Target, a nucleotidyltransferase from Sphingomonadaceae: MTQAAPARWRQRLAHYDKAVALLEEAFALGGTRPLSELEKAGLVQRFEIAWELGWKLMADYLLAEGSPPETVTSASVIRSAFAAGIIADGDAWMAASKLRHQLSHTHDVTVRDAELAAIEATHLRTLEAFRDAMIERGG

Starting nanobody (VHH): EVQLVESGGGLVQPGGSLTLSCAASGFTISDYNMAWYRQAPGKKRELVAFILLGGYAIYMDSVKGRFTISRDNAKNSVYLQMNSLRAEDTAVYYCAAAPPGEPPSSWGQGTLVTVSS

In silico complex, binder last:
Amino acid sequence: MTQAAPARWRQRLAHYDKAVALLEEAFALGGTRPLSELEKAGLVQRFEIAWELGWKLMADYLLAEGSPPETVTSASVIRSAFAAGIIADGDAWMAASKLRHQLSHTHDVTVRDAELAAIEATHLRTLEAFRDAMIERGG
Amino acid sequence: EVQLVESGGGLVQPGGSLTLSCAASGFTISDYNMAWYRQAPGKKRELVAFILLGGYAIYMDSVKGRFTISRDNAKNSVYLQMNSLRAEDTAVYYCAAAPPGEPPSSWGQGTLVTVSS
Repeated sequence: MTQAAPARWRQRLAHYDKAVALLEEAFALGGTRPLSELEKAGLVQRFEIAWELGWKLMADYLLAEGSPPETVTSASVIRSAFAAGIIADGDAWMAASKLRHQLSHTHDVTVRDAELAAIEATHLRTLEAFRDAMIERGG
Repeated sequence: EVQLVESGGGLVQPGGSLTLSCAASGFTISDYNMAWYRQAPGKKRELVAFILLGGYAIYMDSVKGRFTISRDNAKNSVYLQMNSLRAEDTAVYYCAAAPPGEPPSSWGQGTLVTVSS
């Protein structure tokens, strides 16, 4: 008996789990010493990757459950995931999306550093909670 | 008043184990990164372990695999499980709390760990 390939959303979950762990690692390093400007840019990129994989994981899961969103955009998918009970707080995911957009236009170091602290205080927890919930669903 | 109180230190033989506890009062640790530092006689204070709000932890290289930091936000407490203790682990161990994105803002008074044959 051959082992079946994992469902797409389970493969996406493995990538999402790694992306969240990499983001956690960067914030933890920042707790041990000041990050360089290069490392802060890497932290921003890790947040963007984790956020993107998160909403795509929602889309993959909804498709597997027979409830594909009408359009495959981050906003539409997040709303559908909240309506389906897959995420607890759609507004938190939309706030993370807004901060991601602001980061891509931020040139002021002081403003960027405040945005990074907000990710650590609030948005990382949002990403972690979804990871933990989906791990529980996938076993 | 804001307090961090460490306990669980003592004298232990090489290869032994200890569990340090840090009880917070006057604030909730749920909004803080938490850490253990240590200071050996004649040395500068150094970070041992750091734990994020959500439980992700990082360790100094010399303690990886031997020490485990954990947090229990419901009990407002942080722990350091120390296994396979070595003479070089002898130090005063301090609990610290740091707001996200900031260095530690609160410190305990320390608990002494002595590893001696």

The site is formed mainly by two helical stretches of the target, A21 to T32 and L116 to E128. Binder residues F50, L52, Y56 and I58 of CDR2 gather around target A28, while framework L47 lies against target T32. On the other stretch, binder P100 of CDR3 rests on target E120 and A121, and binder N33 of CDR1 and the backbone of binder G101 hydrogen-bond to that same glutamate. Numbering is sequential along each chain. All structures and outcomes here are predicted, and none is measured. Each candidate carries substitutions in the best binder so far, called the baseline.

L52N+L53I ranks far lower than the starting design. Binder L52 lies against target E24, F27 and A28, whereas L53 only grazes target E120, A121 and R125. The candidate cannot be placed on the target with confidence. A polar asparagine may be a poor replacement for a well-seated leucine, but the effects of the two substitutions cannot be separated.

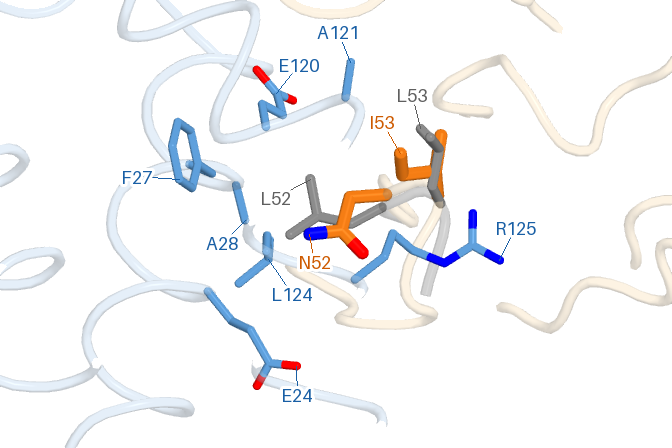
L52N+L53I laid onto the earlier pose, with old side chains in gray, new ones in orange and target residues, including E24, F27, A28 and E120, in blue. Here and below, any dashes link polar atoms that lie close in one sampled model; the description keeps to bonds found in a majority of the models.

With G101M, predicted affinity is higher, and the candidate becomes the baseline. Glycine offers only its backbone hydrogen bond to target E120. Methionine keeps that bond and reaches target F27, L43, L116 and A117. The gain probably comes from covering a hydrophobic patch that glycine, having no side chain, leaves unused.

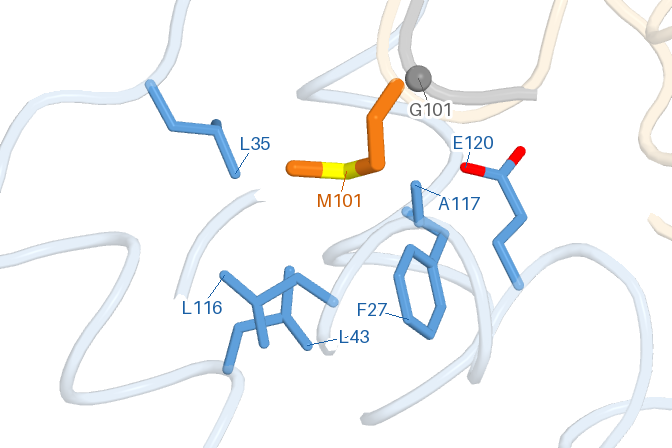
G101M with target F27, L43, L116, A117 and E120.

I58G makes the modelled interaction far weaker. The isoleucine sits against target A28, and without it no reliable binding arrangement emerges. Its contact looks modest, so the size of the loss may also reflect glycine loosening this part of CDR2.

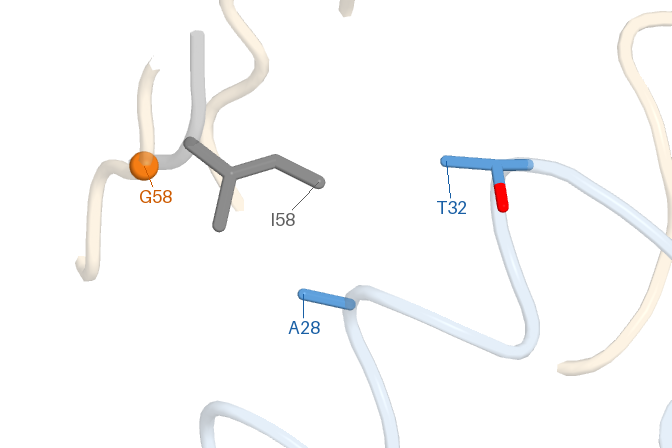
I58G beside target A28 and T32.

F50S ranks lower than the baseline. The phenylalanine ring covers target A28 and G31, while serine makes no lasting contact. Such small target residues leave the helix surface exposed, and it likely takes a large side chain to reach and cover it.

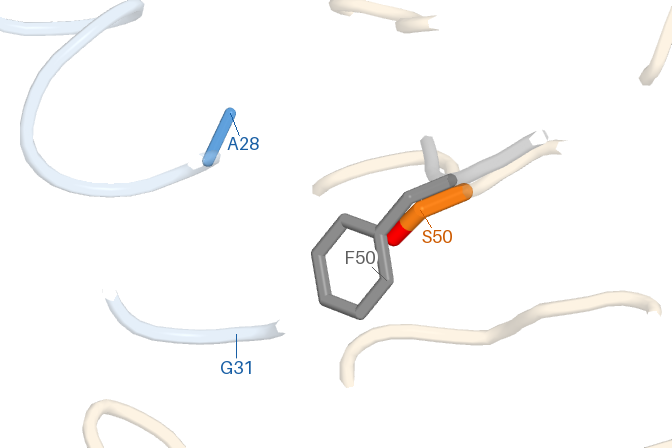
F50S with target A28 and G31.

E102G raises predicted affinity and joins M101 in the baseline. Neither glutamate nor glycine at this CDR3 position touches the target consistently, so the contacts do not explain the gain. Removing a negative charge near an acidic site, or giving the loop more freedom, might contribute.

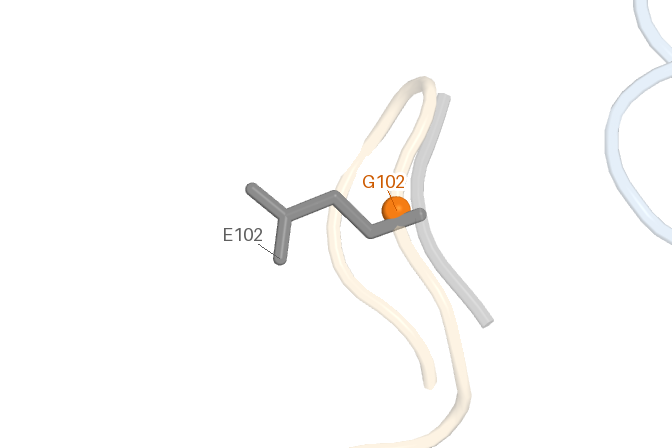
E102G, with no target residue close enough to be drawn.

For G54R+Y56R, predicted affinity is far lower. In the baseline, binder G54 just brushes target R125 and E128, and binder Y56 lies across target E24, E25 and A28. The candidate's placement is too uncertain to assign contacts. Crowding at position 54, loss of the ring at 56, or both could be responsible.

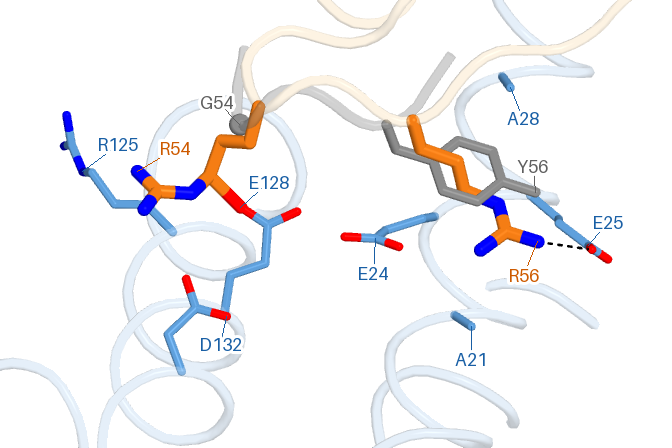
G54R+Y56R with target E24, E25, A28, R125 and E128.

The modelled interaction gets weaker with S30Q+M101V. In CDR1, glutamine loses the serine's marginal contact with target R125. Valine keeps the backbone bond to target E120 and touches F27, A117 and E120, but no longer reaches target L116. The shorter side chain may fill the hydrophobic patch less well, although S30Q could share the cost.

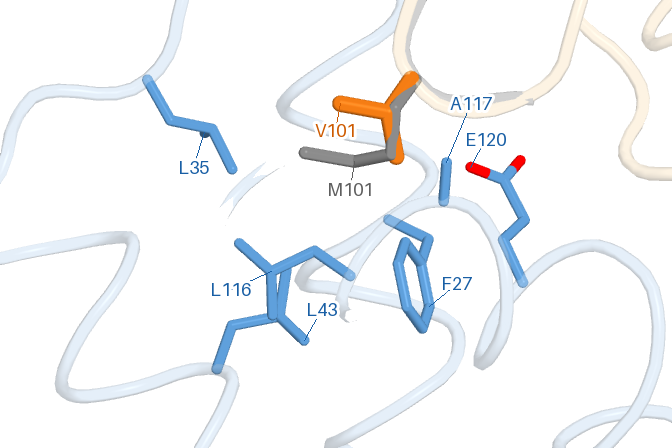
M101V with target F27, L116, A117 and E120.

Y56F leaves the ranking about level, and the baseline keeps its tyrosine. Phenylalanine meets the same target residues, E24, E25 and A28. This suggests that the ring supplies the useful contact and the hydroxyl adds little.

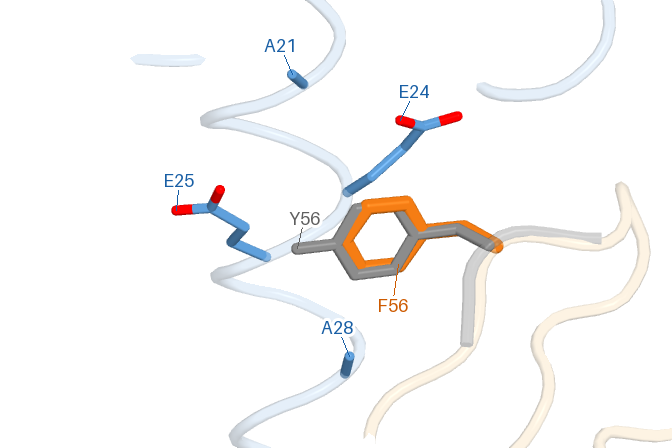
Y56F beside target A21, E24, E25 and A28.

P100D ranks far lower. Proline rests against target E120 and A121, and the aspartate candidate has no dependable modelled position. A carboxylate here would plausibly be repelled by target E120. Losing proline's rigidity may also disturb the neighbouring backbone hydrogen bond from binder residue 101.

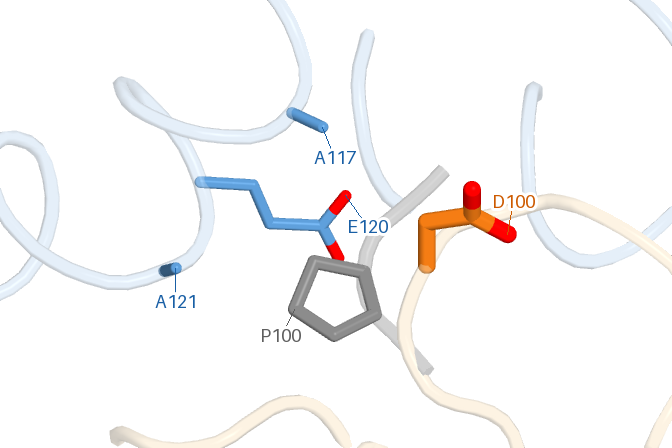
P100D laid onto the earlier pose, with target A117, E120 and A121.

Y56K sharply lowers predicted affinity. Lysine stays against target E24 but gives up the tyrosine's contacts with target E25 and A28. A positive charge might seem suited to these glutamates, yet a thin, flexible chain apparently cannot replace the broad face of a ring.

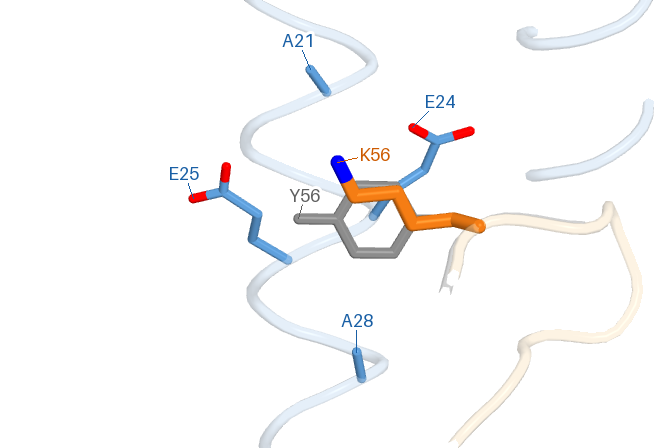
Y56K with target A21, E24, E25 and A28.

With A98G+M101L, the modelled interaction gets stronger, and both substitutions enter the baseline. Binder position 98 has no persistent target contact before or after. Leucine retains the backbone bond to target E120 and the contacts with F27 and L116, while exchanging target A117 for G30. It may fit the patch better than the more flexible methionine, but an effect of G98 on loop shape is also possible.

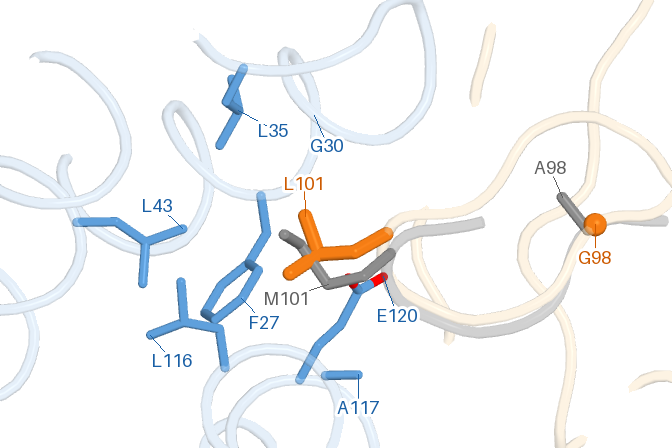
A98G+M101L with target F27, G30, L116, A117 and E120.

P100L+L101Y ranks lower than this new baseline. Leucine at 100 touches target E120 and A121, as proline does. Tyrosine at 101 keeps the backbone bond and meets target G30, L35, D113, L116 and A117, but loses F27. Its wider reach does not yield a better candidate, perhaps because target F27 matters more or because the loop misses its proline.

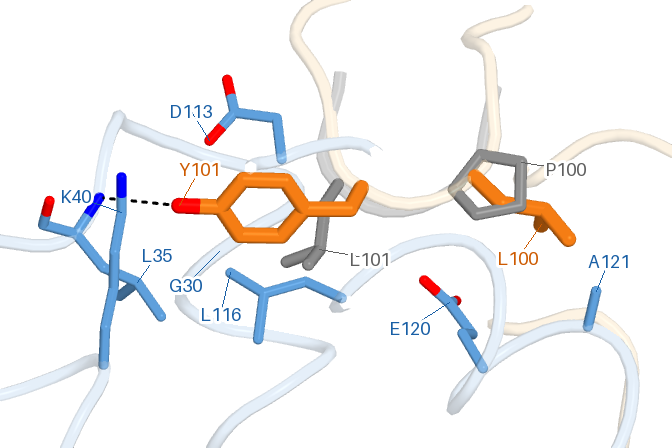
P100L+L101Y with target G30, L35, D113, L116, E120 and A121.

Predicted affinity is lower with Y56H. Histidine touches target E24 and gains a hydrogen bond to it, but the contacts with target E25 and A28 disappear. The new bond seems not to repay the coverage lost with a smaller, more polar ring.

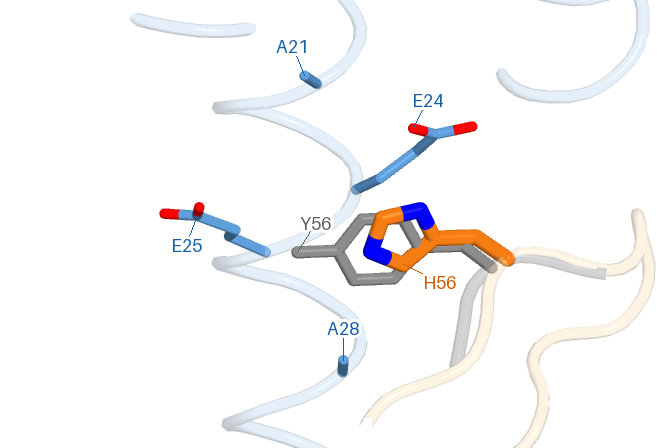
Y56H beside target A21, E24, E25 and A28.

N33S weakens the modelled interaction. Both asparagine and serine hydrogen-bond to target E120, so the contacts alone do not account for the difference. The longer amide may make that bond with better geometry.

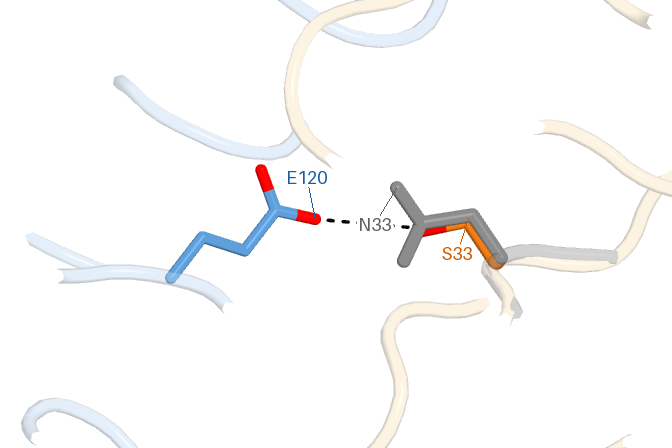
N33S with target E120.

Y56R on its own ranks far lower. Arginine lies against target E24 and forms a salt bridge with it, yet loses target E25 and A28, as lysine and histidine do. Taken together, the substitutions at binder position 56 suggest that covering this helix face is worth more than a polar bond to E24.

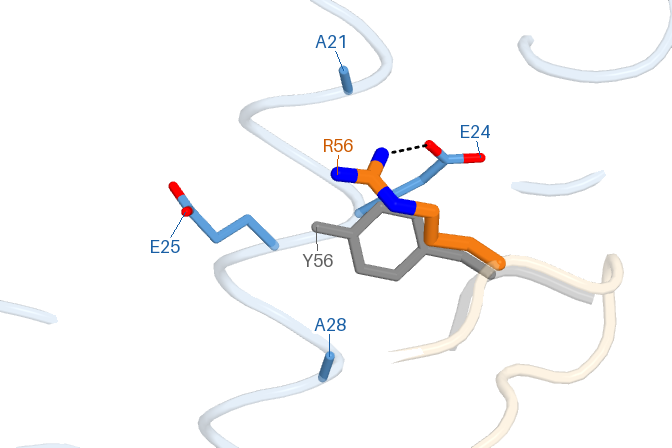
Y56R with target A21, E24, E25 and A28.

L52M+I58H gives far lower predicted affinity. Methionine keeps target F27 and A28 but trades E24 for E120. Histidine only skims target A28 and T32, where isoleucine sits squarely against A28. A poorer nonpolar fit around that alanine is a plausible cause, though neither substitution is tested alone.

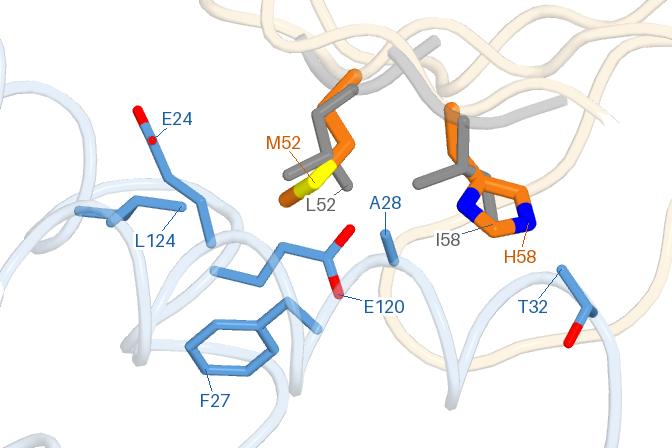
L52M+I58H with target E24, F27, A28, T32 and E120.

The best design overall carries A98G+G101L+E102G relative to the start. It ranks far higher than the starting nanobody, and its interface is predicted with confidence.

Final sequence: EVQLVESGGGLVQPGGSLTLSCAASGFTISDYNMAWYRQAPGKKRELVAFILLGGYAIYMDSVKGRFTISRDNAKNSVYLQMNSLRAEDTAVYYCAAGPPLGPPSSWGQGTLVTVSS

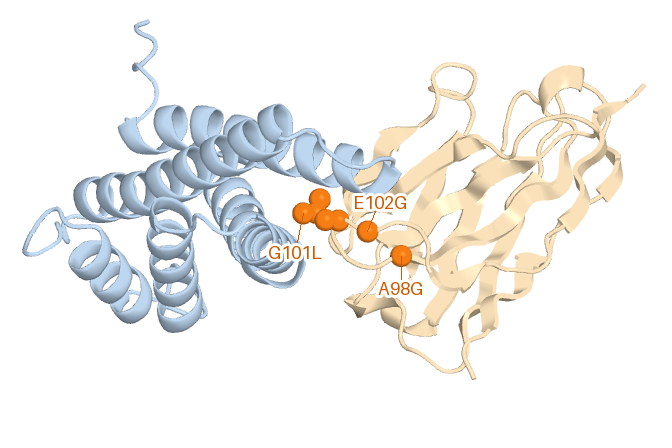
The whole final complex, with the target in pale blue, the binder in pale orange and the side chains that differ from the start as orange spheres.

Against this target, the predictions favor a nonpolar and aromatic CDR2 surface around target A28. Binder F50 covers target A28, G31 and T32, while binder L52 and I58 supply aliphatic contacts and framework L47 meets target T32. Binder position 56 does best with tyrosine or phenylalanine spanning target E24, E25 and A28.

In CDR3, the predictions favor leucine or methionine at binder position 101, reaching both target F27 and L116 while the backbone bonds to target E120. They also favor keeping binder N33 and P100 beside that glutamate. Glycine is preferred to glutamate at binder position 102, and glycine at 98 is supported only in combination with L101.

The substitutions to avoid are those that strip the side chain bulk from binder F50 or I58, put aspartate at 100, or exchange the ring at 56 for lysine, arginine or histidine. Asparagine or methionine at 52, histidine at 58, and valine or tyrosine at 101 also appear in lower-ranked candidates, but only alongside other changes. Although the site is rich in glutamates, predicted affinity appears to depend more on close hydrophobic coverage than on added positive charge.